# A minibinder on a strand of HPr kinase/phosphorylase

The binder covers a strand near the start of the target chain, together with neighboring loops and a patch from farther along the sequence. The target is an HPr kinase/phosphorylase C-terminal domain-containing protein from Nevskiaceae, possibly one domain of the full protein, and the binder has 68 residues.

Target sequence: MSAGATASVTLHGVFIQIFDLGVLLSGSSGVGKSELALELLSRGHRLIADDAAEFVLDPQGQPIGRCPALIEGFLEVRGLGVLNIGRMFGAESLLRSCPLDLVLRLLPPEISGVPDRVYGQRNARTLLGVEVPEIALPIRVGHNLAALAEAACRDQKLKRSGYDAAEDFIRRQHRAIEASKNP

Starting binder: MPRRETVTVLVLSRPELQRLVKEILAAMDENTRIHGIEDEDGNLRWEIRRRRDDGSRSVLILRAPADQ

Modelled complex:
Amino acid sequence: MSAGATASVTLHGVFIQIFDLGVLLSGSSGVGKSELALELLSRGHRLIADDAAEFVLDPQGQPIGRCPALIEGFLEVRGLGVLNIGRMFGAESLLRSCPLDLVLRLLPPEISGVPDRVYGQRNARTLLGVEVPEIALPIRVGHNLAALAEAACRDQKLKRSGYDAAEDFIRRQHRAIEASKNP
Amino acid sequence: MPRRETVTVLVLSRPELQRLVKEILAAMDENTRIHGIEDEDGNLRWEIRRRRDDGSRSVLILRAPADQ
Repeated sequence: MSAGATASVTLHGVFIQIFDLGVLLSGSSGVGKSELALELLSRGHRLIADDAAEFVLDPQGQPIGRCPALIEGFLEVRGLGVLNIGRMFGAESLLRSCPLDLVLRLLPPEISGVPDRVYGQRNARTLLGVEVPEIALPIRVGHNLAALAEAACRDQKLKRSGYDAAEDFIRRQHRAIEASKNP
Repeated sequence: MPRRETVTVLVLSRPELQRLVKEILAAMDENTRIHGIEDEDGNLRWEIRRRRDDGSRSVLILRAPADQ
């Protein structure tokens, strides 16, 4: 029972499972987290929590997130109000808990800056003494944020398996430069 | 019923708060409970509650604003 947990942290955001990864959608209110969550749900992904997700460490030291009990299964979307996700998408669209694998931080256009073209905007978030990867996603008109979120998850799975596309790209570019010097 | 509870509030930078929380997590025993909240603006608040051997209780509240 949660009353027995010795350490916990509650983070603002939408906690959703994308493919097999627990993903916290982070960012200020009104940035578009709920709209992105709704699109991801329509693509068959699963909601754990809206507004706030509570995390505790499991016995292996991995953060496990869940919804505080009073708001389980609901998603608030600007313009639509509070939605019952289980009734709209079926019970399989809800998940009681999930390990936290990735944080996606949504940045509004006015503060997104210029991301690194090769590495993007990748950081680590410390949670209960454990590091979790965090990726900043700038919000741009005409961009499909759901597709970007899915791509981030697919790339994260590759990174976990030992493959880093940016490092591979740099290595290949360096070899091409060296080959041009010694024709 | 005696009220033997002390409350201490510290306002820290985010790195200082995160470092202190990490140390507290590493030193926790069964008499310690720690709970943190990051609100929608990014402000951090951590509450550490401890029961001591003499039955007294302490509450340490650590706060950090979003931009430090």

All structures and effects described here come from computation, and none from experiment. Each mutant is built from and compared with the incumbent, the best design up to that point.

## 1. What does I34->M/E38->D do?

Both binder residues lie in the second strand. I34 makes backbone hydrogen bonds with target T6 and S8 and rests on A7. E38 bonds likewise with target T10 and H12, leans on L11 and forms a salt bridge with R125.

The pair is computed to be unfavorable and is dropped. M34 and D38 keep all these partners, so the contacts do not explain the loss, and this mutant alone cannot assign it to either substitution.

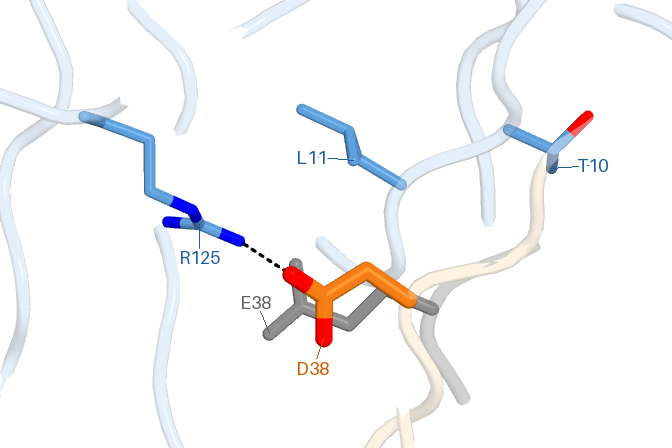
E38->D beside target T10, L11 and R125, with the old side chain gray, the new one orange and target residues blue. Only one of the repeated predictions is pictured each time, with dashes for its possible hydrogen bonds; the text goes by what most predictions agree on, which may be fewer bonds.

## 2. How does E38->S fare?

A small, neutral side chain replaces the binder glutamate that reaches target L11 and R125.

The computed effect is unfavorable. S38 retains the backbone bonds to T10 and H12 but loses the L11 contact and the salt bridge, while binder R33 gains a hydrogen bond to the backbone of target A3. Serine probably lacks the reach and charge that suit this spot.

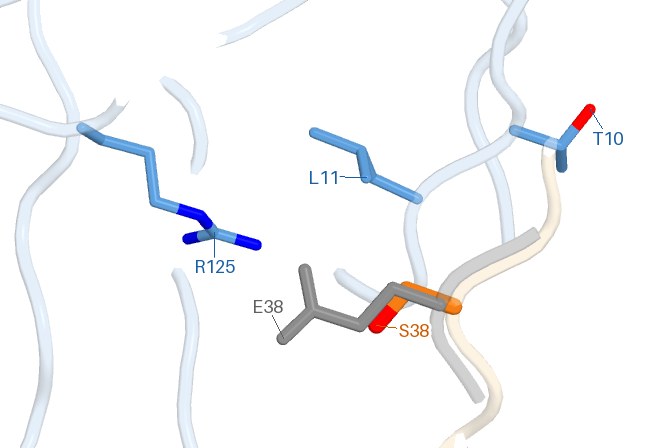
E38->S with target T10, L11 and R125.

## 3. What follows from I34->F/E40->F?

Binder I34 sits against target A7. E40, in the loop after the second strand, lies on target H12 and hydrogen-bonds to S29.

Together the phenylalanines are computed to be strongly unfavorable. The mutant has no reliably predicted placement on the target. A ring might crowd the paired strands or suit the polar loop site poorly, but the two effects cannot be separated.

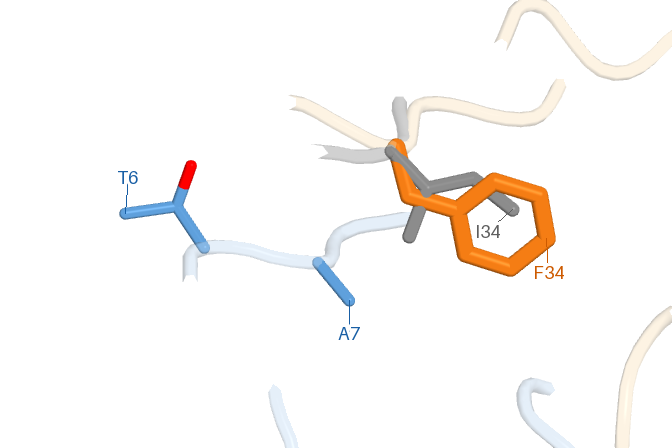
I34->F with target T6 and A7.

## 4. What happens with I34->R?

Here the binder isoleucine beside target T6, A7 and S8 changes alone, to a long, charged residue.

This is computed to be very unfavorable, and the bound arrangement becomes uncertain. Isoleucine favors strands and offers A7 a nonpolar surface, so arginine plausibly brings charge to a place that cannot accommodate it.

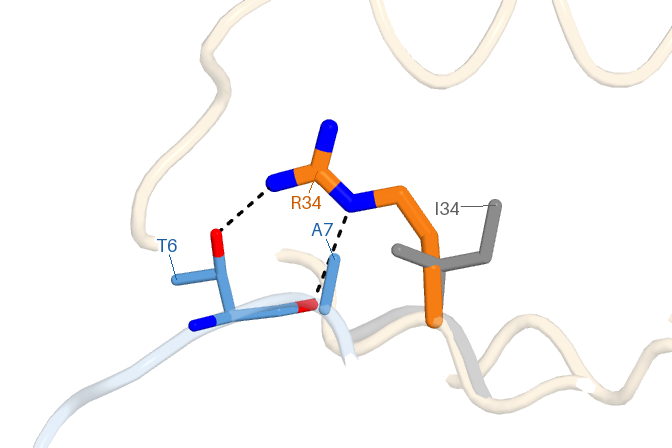
I34->R with target T6 and A7.

## 5. What is the effect of D39->W?

Binder D39, at the end of the second strand, only grazes target H12.

Tryptophan is computed to be highly unfavorable. W39 does settle against H12, and the contacts change at the far end too: binder M28 meets target S2 and A5, binder E30 meets G4, and binder R33 leaves T6. These added contacts do not account for the decline. The aspartate may have helped shape the adjoining turn.

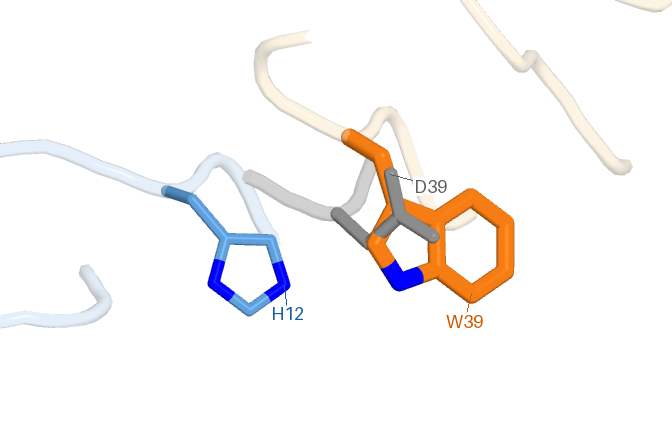
D39->W with target H12.

## 6. How does R33->L/D39->F compare?

These substitutions put hydrophobic residues at opposite ends of the binder's second strand, where R33 rests on target T6 and D39 skims H12.

The computed result is markedly unfavorable. The binder docks differently, with L33 faintly touching target V9, T10 and L11 and F39 lying on A5. The strand's ends have roughly traded places along the target, a change that cannot be pinned on either substitution.

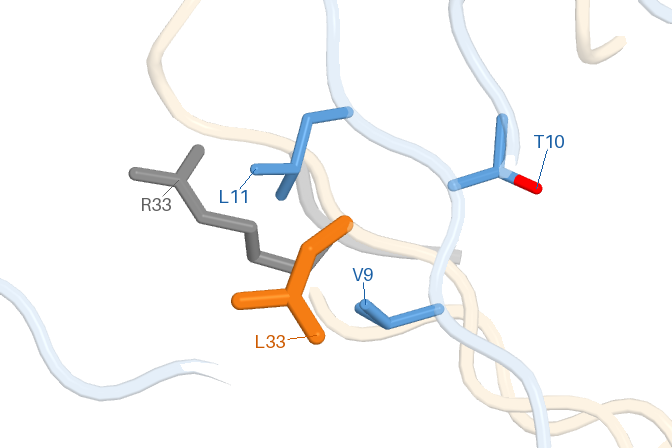
R33->L near target V9, T10 and L11, with the earlier binder overlaid on the mutant's pose.

## 7. What does G36->Q bring?

Binder G36 occupies the middle of the paired strand, hydrogen-bonding through its backbone to target S8 and T10.

Glutamine is computed to be strongly unfavorable, and no dependable complex emerges. Glycine has no side chain to fit in, which suggests that space is scarce here when the strands align as in the incumbent.

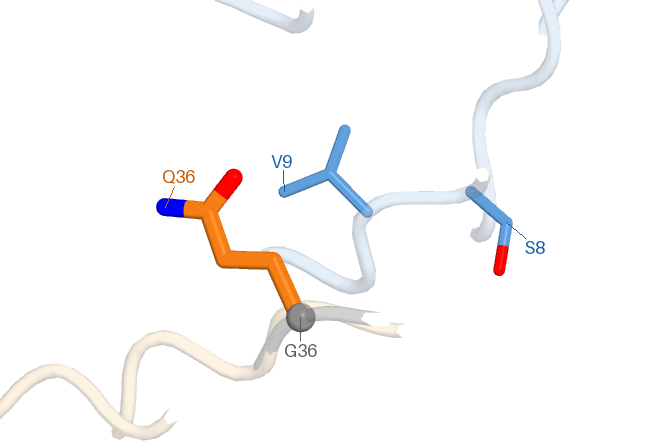
G36->Q with target S8 and V9.

## 8. What comes of E38->R/D39->N?

Binder E38 pairs with target T10 and H12 and contacts L11 and R125, while its neighbor D39 brushes H12. The mutant removes both negative charges and adds a positive one.

The combination is computed to be very unfavorable, leaving the binder's position unresolved. Repulsion between R38 and target R125 is a reasonable suspect, although N39 may contribute.

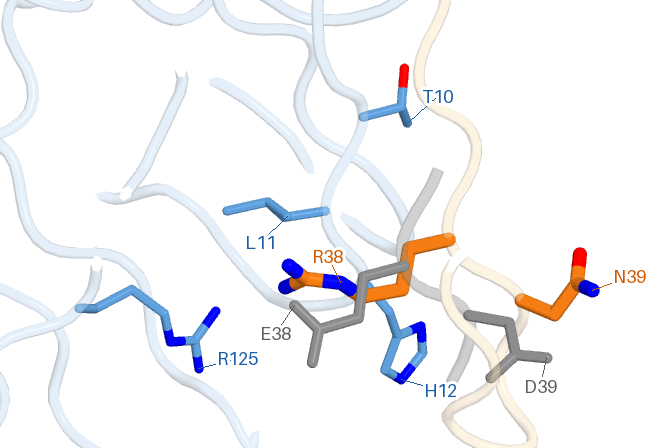
E38->R/D39->N overlaid on the earlier design's pose, with target T10, L11, H12 and R125.

## 9. How does E40->L turn out?

Leucine replaces the binder's loop glutamate, which lies against target H12 and hydrogen-bonds to S29.

The computed change is unfavorable by a wide margin. L40 still contacts H12 but cannot make the side-chain bond to S29. Binder E38 also loses its backbone bond to H12, and binder R33 its contact with T6. A hydrophobic residue here seems to loosen the end of the strand pairing.

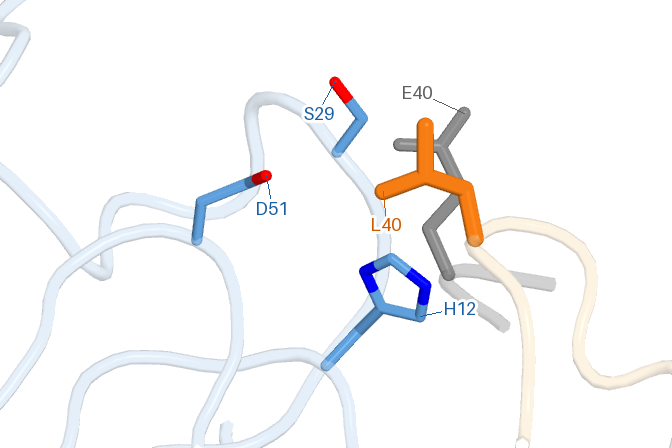
E40->L with target H12, S29 and D51.

## 10. What happens with G36->E?

This mutant gives an acidic side chain to the binder glycine whose backbone pairs with target S8 and T10.

Like glutamine, glutamate is computed to be strongly unfavorable, and the prediction offers no trustworthy docking. Since neutral and charged side chains of similar size fare alike, bulk is a likelier cause than charge.

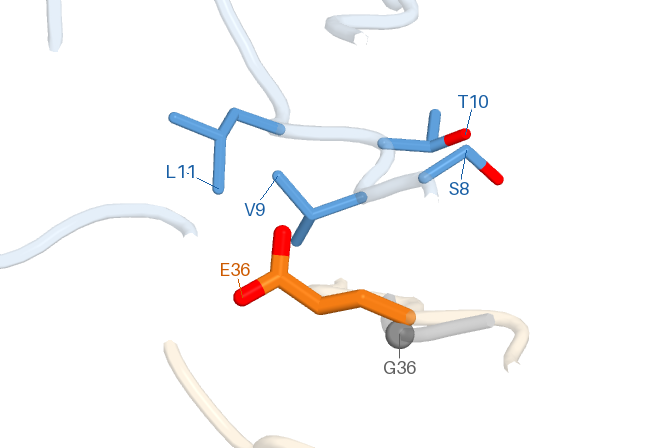
G36->E overlaid on the earlier design's pose, with target S8, V9, T10 and L11.

## 11. What does L25->F do?

Binder L25 projects from the first helix onto target L128, making a hydrophobic contact beside the paired strands.

The larger residue is computed to be highly unfavorable. F25 keeps L128 and also reaches target A7 and G129, so lost partners are not the explanation. The rigid ring may fit less comfortably between helix and target.

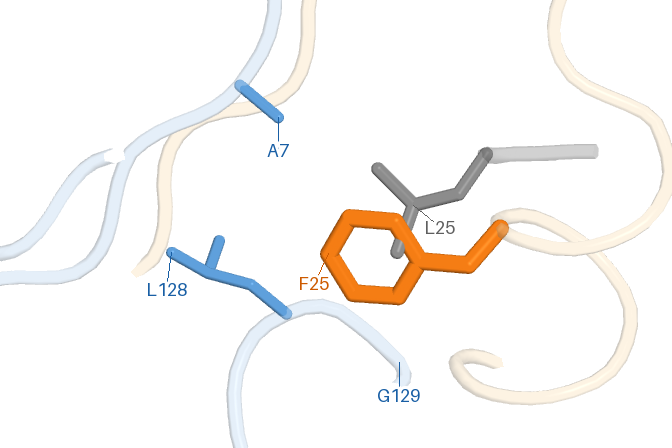
L25->F with target A7, L128 and G129.

## 12. How does G36->K/E38->Y fare?

Binder G36 and E38 together hold target S8, T10 and H12 by the backbone, and E38 adds contacts with L11 and R125.

The pair is computed to be about neutral, and the incumbent stays. The binder adopts another pose, in which K36 makes backbone bonds with target A7 and S8, while Y38 bonds to the backbone of A5 and rests on A7. The apparent preferences for glycine and glutamate may therefore apply only to the original strand alignment.

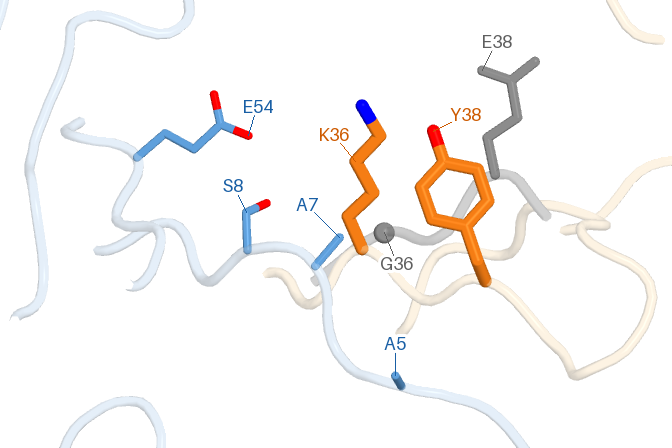
G36->K/E38->Y near target A5, A7, S8 and E54, with the earlier binder overlaid on the mutant's pose.

## 13. What does E38->D do on its own?

The binder glutamate that meets target L11 and R125 is shortened by one carbon, this time with binder I34 untouched.

Aspartate is computed to be unfavorable. It preserves the backbone bonds, the L11 contact and the salt bridge, so any explanation is subtler, perhaps poorer geometry or aspartate's weaker preference for strands. This substitution could account for the first mutant's decline without help from M34.

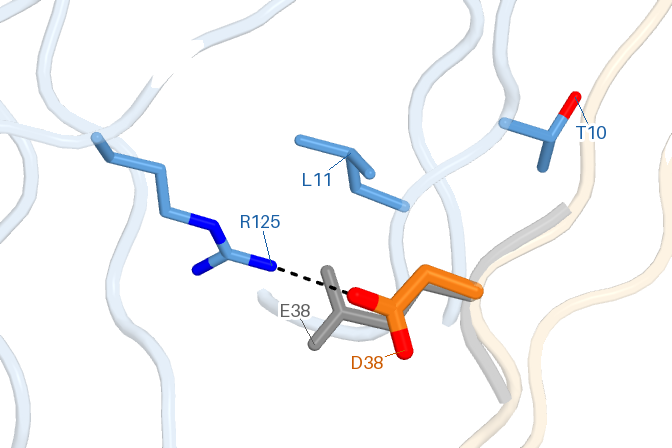
E38->D with target T10, L11 and R125.

## 14. What follows from L25->A?

The binder's helix leucine, which rests on target L128, is trimmed to a methyl group.

The computed effect is strongly unfavorable, with no convincing bound structure. Alanine probably leaves a gap at L128 or weakens the binder's own core. Considered alongside phenylalanine, it suggests that this site is particular about size and shape.

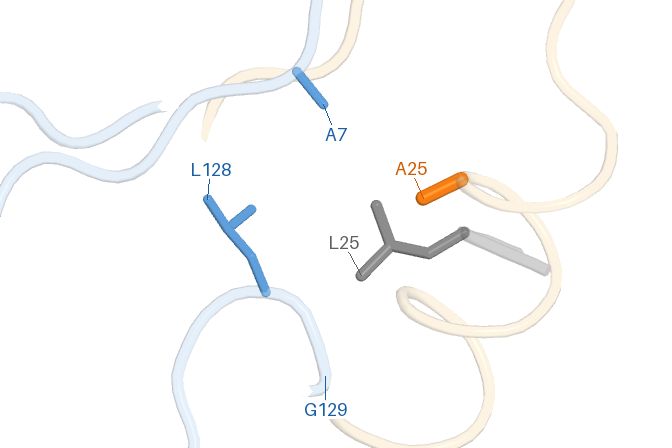
L25->A with target A7, L128 and G129.

## 15. What is the effect of E30->P/R52->N?

Binder E30 lies in the loop before the second strand and R52 in the third strand. Neither touches the target consistently.

The pair is computed to be favorable and becomes the incumbent. P30 and N52 also make no lasting target contact, and binder M28 loses its contact with A7, so the interface offers no direct explanation. Proline might stiffen the loop leading into the paired strand, but neither substitution is tested alone.

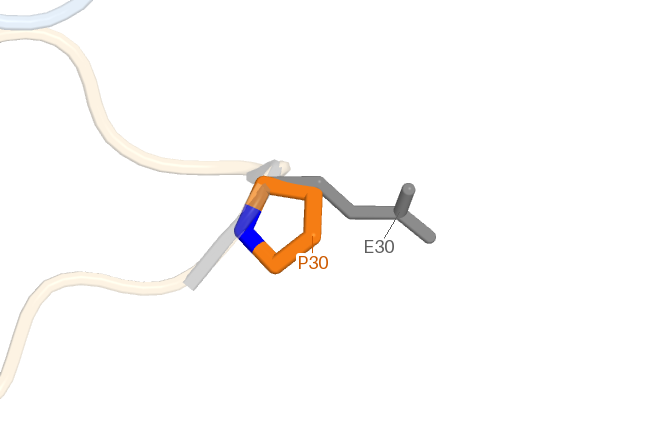
E30->P, with no target residue near enough to be drawn.

## 16. How does W46->Y compare?

In the incumbent carrying P30 and N52, binder W46 extends from the third strand to target V9 and L128.

Tyrosine is computed to be favorable and is carried forward. Y46 keeps V9 and gives up L128, while the binder's first helix gains contacts: Q18 rests on target T126 and hydrogen-bonds to its backbone, and K22 lies against G129. The smaller ring may let the helix settle closer to the target.

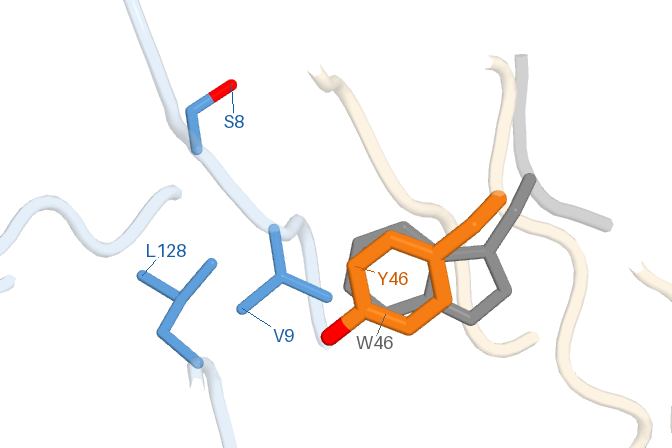
W46->Y with target S8, V9 and L128.

## 17. What does I37->R bring?

Binder I37, between G36 and E38 in the paired strand, has only glancing contact with target V9 and T10.

Arginine is computed to be roughly neutral and is not adopted. R37 lies against T10 without evident benefit. Strand side chains alternate in direction, so this one probably points away from the tighter face occupied by positions 34 and 36.

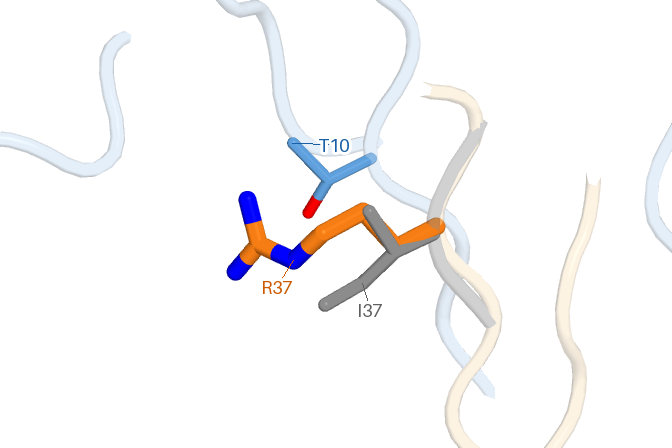
I37->R with target T10.

## Which design comes out ahead?

The best design is mutant 16, carrying E30->P/W46->Y/R52->N. It is computed to be favorable relative to the start, and its interface is predicted with confidence.

Final binder: MPRRETVTVLVLSRPELQRLVKEILAAMDPNTRIHGIEDEDGNLRYEIRRRNDDGSRSVLILRAPADQ

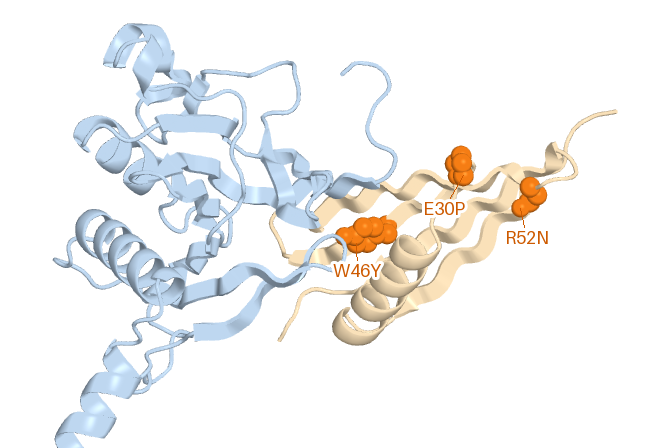
The whole final complex, with the target pale blue, the binder pale orange and side chains that differ from the start as orange spheres.

## What does this target want from a binder?

The predictions favor a strand that pairs with the backbone of target T6, S8, T10 and H12 through binder positions 34, 36 and 38, with binder H35 adding a hydrogen bond to S8. In this alignment they prefer nonpolar isoleucine at 34 over A7, glycine at 36, and glutamate at 38, long enough to lie on L11 and acidic to meet R125. Glutamate at 40, against H12, is preferred to leucine, although its bond to S29 is absent from the final model.

Beside the strand, they favor leucine at binder 25 on target L128 and tyrosine at 46 on V9, with binder Q18 and K22 reaching T126 and G129. Position 37 tolerates arginine, and P30 with N52 helps as a pair without directly engaging the target. Binder R14 remains near the like charge of target R125, a possible weakness that is untested.

For this pose, the predictions argue against arginine at 34, glutamine or glutamate at 36, shorter residues at 38, tryptophan at 39, leucine at 40, and either alanine or phenylalanine at 25. They give no reliable reward for extra contacts from a bulkier side chain.